The surface of dethiobiotin synthetase covered by this nanobody was largely helical. Leucine and isoleucine side chains lay among small hydroxyl-bearing residues, with acidic and basic groups nearby.

Target sequence: MDYKTACEFAIAQGLPTGENPDAFLLRLQAGEPPVPGQVTSLLLALSIIAEQSQEQQLLERHLVCALHRLAMESRQAFVQHKQSGLIWPPLLDQDLTRIAIAVGKIFAPQQAIALRPGQ

Starting nanobody: EVQLVESGGRLVRTGGSLRLSCAASGFTDLDVIMGWFRQAPGKEREVVAAINLNYGDTWHADSVKGRFTISRDNAKNTVYLQMNSLKPEDTAVYYCAALATDLGSLTMDLYWGQGTQVTVSS

Every structure here was computed, and every effect reflects a prediction model's assessment of the interface rather than a measurement. Residues are numbered sequentially along each chain, not by an antibody scheme.

The first mutant carried Y55Q in CDR2, where binder Tyr55 had rested against target Leu91 and Asp95 and hydrogen-bonded to the latter. It was predicted to bind more weakly than the starting design and was dropped. Glutamine kept the hydrogen bond and the Leu91 contact but no longer lay against Asp95, while binder Asn52 lost its hold on target Thr40. In this setting, the ring may have helped position the loop.

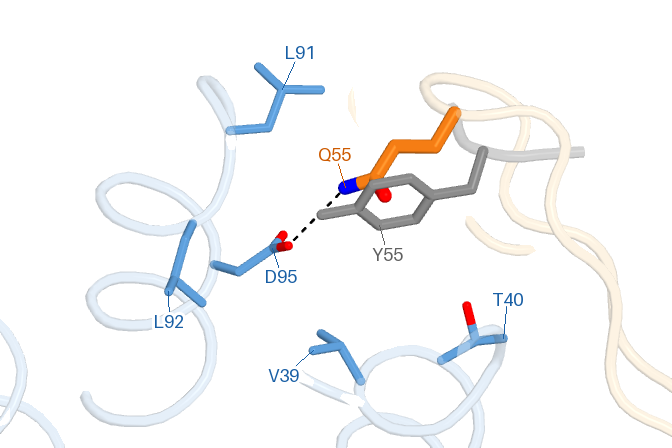
Y55Q near target Leu91 and Asp95, with the old side chain gray, the new one orange and target residues blue. Throughout, dashed lines are the polar contacts of just the one model drawn; some don't hold up in repeat predictions, and the text doesn't count them.

W59N+L99H+T101K changed binder Trp59, which touched target Met1 and Leu44, along with Leu99 beside target Ser47 and Thr101 beside target Arg98. Predicted binding was weaker than at the start. In a shifted pose, Asn59 touched Leu44 and hydrogen-bonded to target Ser41, His99 met target Lys105, and Lys101 found no lasting partner. Lost nonpolar surface or a positive charge near Arg98 could have been responsible, but the mutations were not separated.

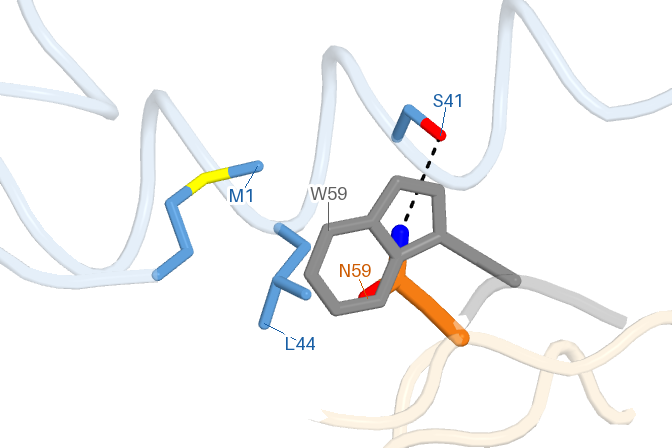
W59N beside target Met1, Ser41 and Leu44.

In CDR3, L106R replaced a leucine that lay against target Ile101. The mutant was predicted to bind about as tightly as the starting design and was not kept. Arginine made the same contact, probably because the hydrocarbon stretch of its side chain could stand in for leucine.

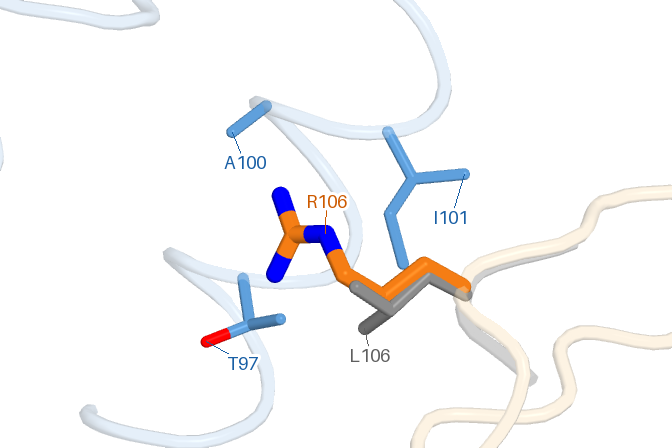
L106R with target Thr97, Ala100 and Ile101.

I33P+T107V+D109P altered Ile33 in CDR1, seated against target Thr40 and Leu43, and two CDR3 residues that only grazed target Ile101 and Lys105. This mutant was predicted to bind far more weakly than the start. It could not be placed reliably on the target, so no contacts explained the loss. Proline restricts the backbone and removes an amide hydrogen, and either new proline might have distorted its loop.

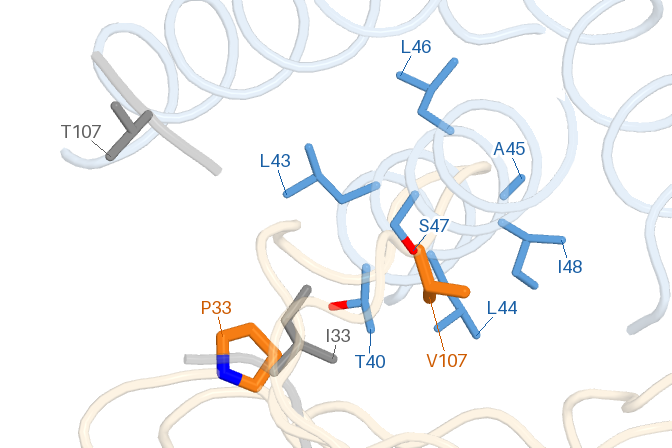
T107V and I33P laid onto the earlier design's pose, with target Thr40, Leu43 and Leu44.

T101Q lengthened the binder residue that leaned on target Arg98. Predicted binding was essentially unchanged, and the starting design stood. Gln101 reached target Ile101 instead, and binder Val32 met Arg98 as binder Asp31 lost its salt bridge there. The gains and losses may have cancelled.

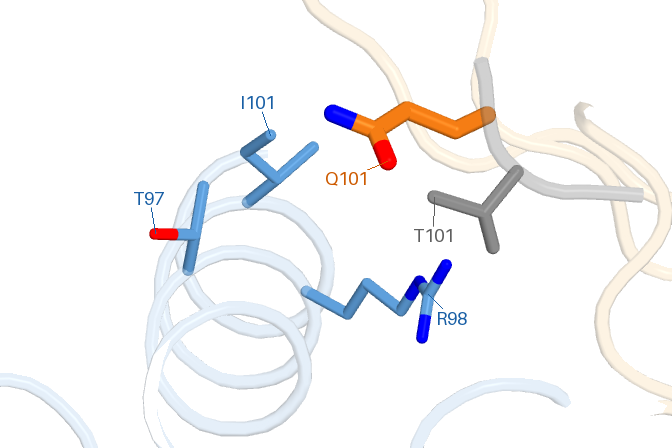
T101Q near target Thr97, Arg98 and Ile101.

M108L exchanged a methionine that touched target Ser47 and Ala102 and made a backbone hydrogen bond to target Lys105. The mutant was predicted to bind more weakly than the starting design. Leucine retained the bond and the Ala102 contact but missed Ser47. Its branched end may have fitted this space less comfortably than the flexible methionine.

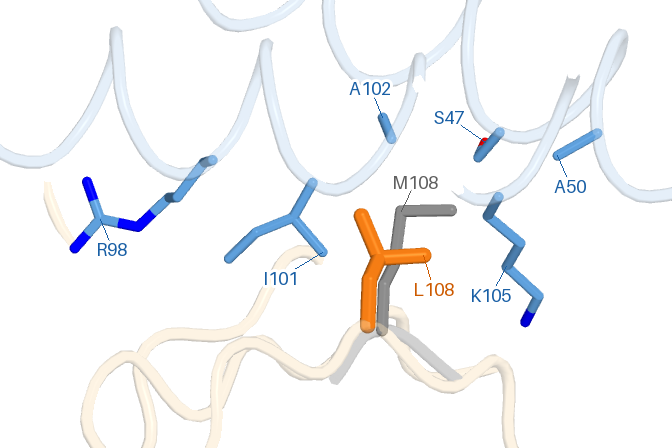
M108L among target Ser47, Ala102 and Lys105.

N52D+L106R+M108S replaced the asparagine bonded to target Thr40, the leucine on target Ile101 and that same methionine. Predicted to bind more tightly, this mutant became the best design so far. Asp52 left Thr40 for a salt bridge with target Arg98, despite lying near target Asp95, and binder Asp31 gave up its own bridge to that arginine. Arg106 stayed on Ile101, Ser108 kept just the backbone bond, and binder Asp109 gained a salt bridge with target Lys105. The new charge pairs plausibly outweighed the lost packing, although no single mutation could be credited.

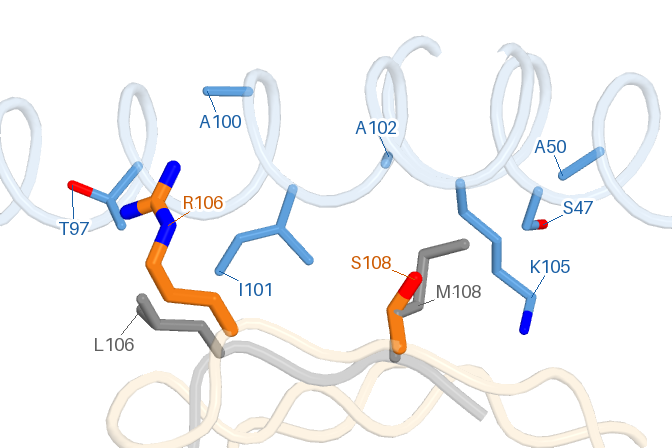
M108S and L106R with target Ile101, Ala102 and Lys105.

On this new background, A50N enlarged a CDR2 alanine that sat against target Leu44. Predicted binding was far weaker, and alanine stayed. Asn50 still touched Leu44 and formed hydrogen bonds to target Thr40 and Ser41, but binder Asp57 lost its bonds to Thr40 and the backbone of target Gly37. The larger polar group seemed to gain its bonds by disrupting a more valuable arrangement.

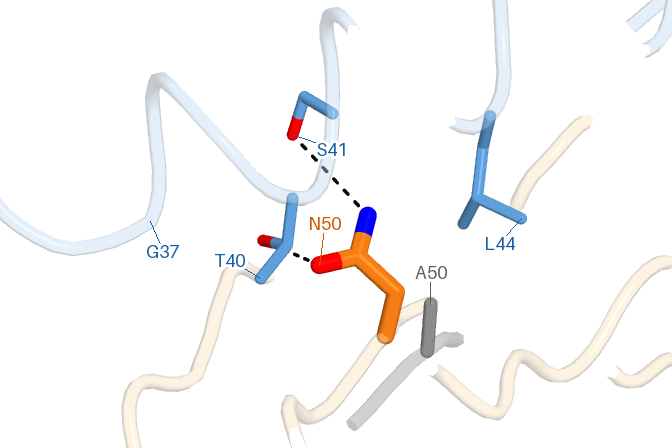
A50N beside target Gly37, Thr40, Ser41 and Leu44.

L99D+R106L+S108A changed the leucine now resting on target Leu43 and Ser47, the arginine on target Ile101 and the serine bonded to target Lys105. The mutant was predicted to bind far more weakly than the best design so far. Leu106 and Ala108 preserved their predecessors' contacts, whereas Asp99 hydrogen-bonded to Ser47 and lost Leu43. Binder Asp57 also lost its bond to target Thr40. Stripping water from a carboxylate without giving it a positive partner is costly, making Asp99 a likely but unproven cause.

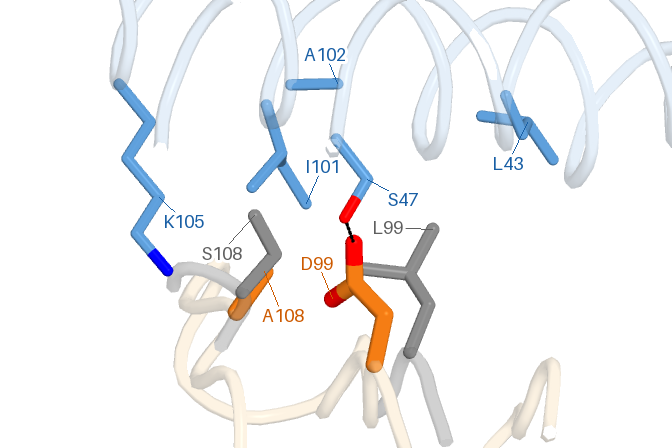
L99D and S108A near target Leu43, Ser47 and Lys105.

I33Y put an aromatic ring in place of the isoleucine against target Thr40 and Leu43. This single mutation made predicted binding far weaker and was discarded. No dependable arrangement of the complex emerged, so the reason remained uncertain, though tyrosine may simply have been too large for the space.

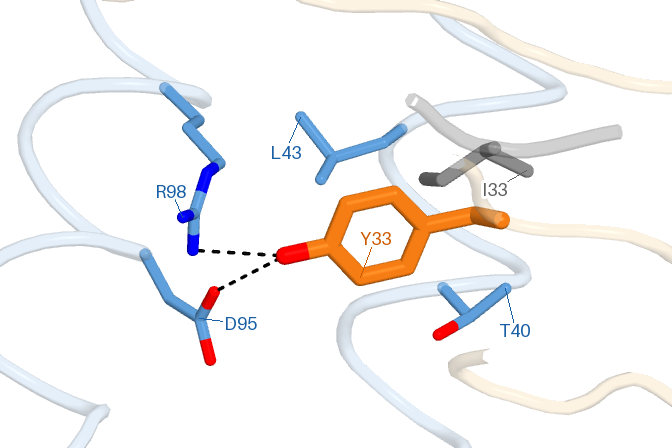
I33Y with target Thr40, Leu43, Asp95 and Arg98.

Y55Q was then made in the best design so far, where the tyrosine touched target Leu91 and hydrogen-bonded to target Asp95. The mutant was predicted to bind more tightly and was carried forward. Glutamine preserved both interactions, so the contacts did not explain the gain. However, the packing against Asp95 and the link from binder residue 52 to target Thr40, both lost in the earlier Y55Q mutant, were already absent here. The same mutation may therefore have had less to cost.

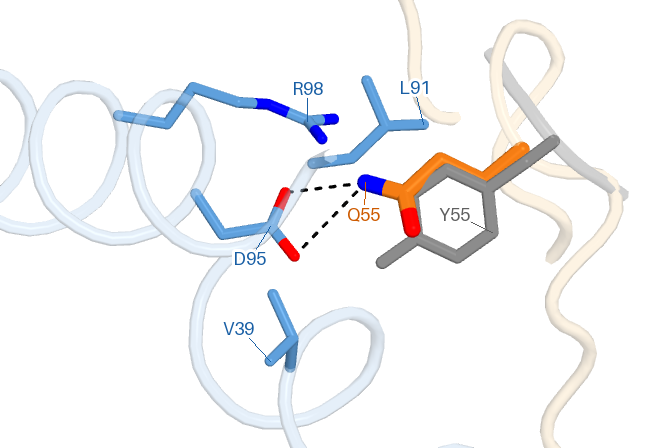
Y55Q near target Leu91, Asp95 and Arg98.

T58I+S108V+D109G altered a threonine that brushed target Gly37, together with the serine and aspartate that held target Lys105. Predicted binding stayed about level with the best design so far, and the mutations were not kept. Val108 retained the backbone bond and added packing against target Ile101 and Lys105, while Gly109 gave up the salt bridge and Ile58 remained peripheral. The added nonpolar contact may have offset the missing charge pair.

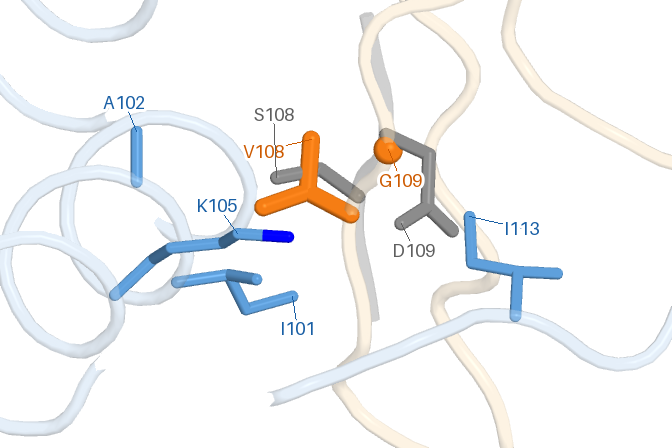
S108V and D109G beside target Ile101, Lys105 and Ile113.

D31N+I33V+T101I changed binder Asp31 on target Arg98, Ile33 on target Thr40 and Leu43, and Thr101, which by now touched target Ile101. Tighter binding was predicted, and this became the best design so far. Asn31 remained against Arg98, Val33 met target Leu44, and the binder's new Ile101 spanned both Arg98 and the target's Ile101. Isoleucine probably suited the hydrocarbon portions of those two residues, and Asp31 no longer had a salt bridge to lose. The three contributions were not isolated.

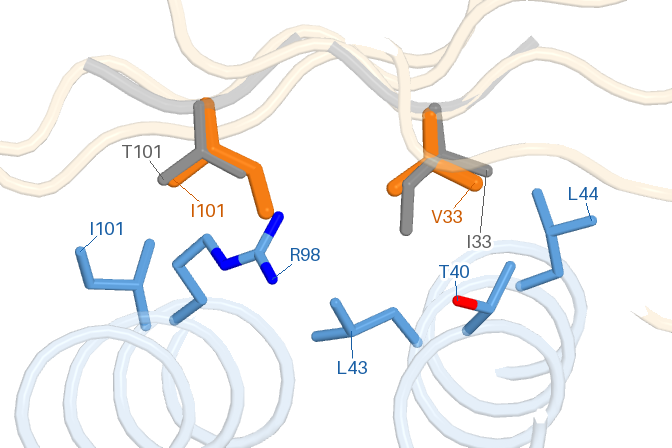
I33V and T101I with target Leu44, Arg98 and Ile101.

N54Q extended a CDR2 asparagine that had no consistent partner on the target. The mutant was predicted to bind about as tightly as the best design so far and was set aside. Gln54 only skimmed target Gln94, which suggested a position too near the rim for this small change to matter.

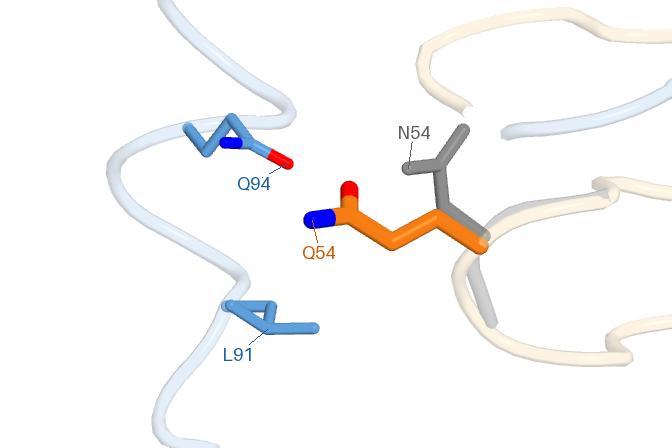
N54Q near target Leu91 and Gln94.

N31D+D52N+R106L restored three starting residues, replacing Asn31 against target Arg98, Asp52 paired with that arginine, and Arg106 on target Ile101. Predicted binding was far weaker than for the best design so far. Asp31 regained a salt bridge to Arg98 and Leu106 kept the Ile101 contact, but Asn52 lost its bridge and scarcely reached target Thr40. Since L106R alone had made little difference earlier, one reading was that Arg98 was better served by an acid at binder position 52 than at 31, though the reversions were only tested together.

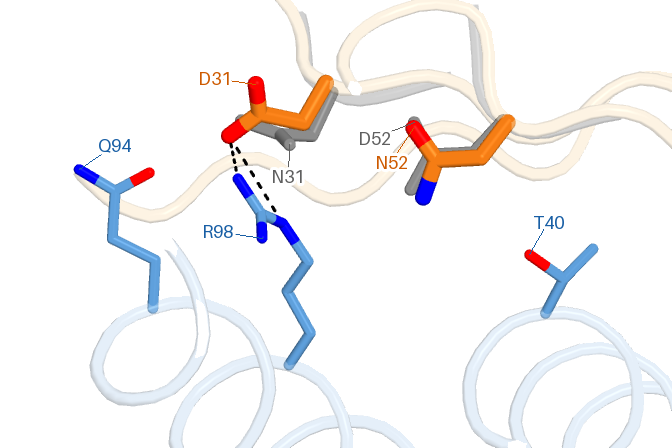
N31D and D52N with target Thr40, Gln94 and Arg98.

The best design overall carried D31N+I33V+N52D+Y55Q+T101I+L106R+M108S. It was predicted to bind far more tightly than the starting nanobody, with a confidently modelled interface.

Final nanobody: EVQLVESGGRLVRTGGSLRLSCAASGFTDLNVVMGWFRQAPGKEREVVAAIDLNQGDTWHADSVKGRFTISRDNAKNTVYLQMNSLKPEDTAVYYCAALAIDLGSRTSDLYWGQGTQVTVSS

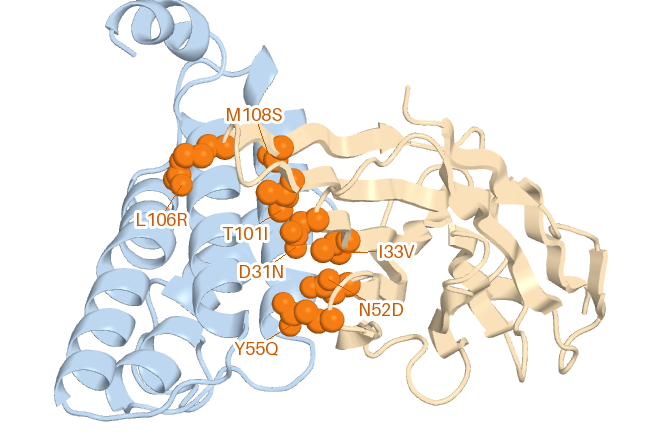
The final complex, with the target pale blue, the binder pale orange and side chains that differ from the start as orange spheres.

Against this target, the predictions favored compact nonpolar side chains facing the helix that bears Thr40, Leu43, Leu44 and Ser47. In the binder, that meant valine or isoleucine at 33, alanine at 50 and leucine at 99, with Trp59 retained nearby and Asp57 free to bond to target Gly37 and Thr40. Along target Leu91 to Lys105, the preferred designs mixed polar pairing with packing: binder Asp52 faced Arg98, Gln55 bonded to Asp95, and an isoleucine at binder 101 lay across target Arg98 and Ile101. Target Lys105 took a backbone bond from binder residue 108 and a salt bridge from Asp109, although extra packing seemed able to replace the latter.

The predictions disfavored a bulky ring at binder position 33 and asparagine at 50, as well as combinations that put prolines in the loops, placed polar residues at 99 or moved the acid from 52 back to 31. Positions 54 and 106 tolerated the single mutations tried. Glutamine at 55 was favored only after other residues had changed, so its predicted value depended on the surrounding design.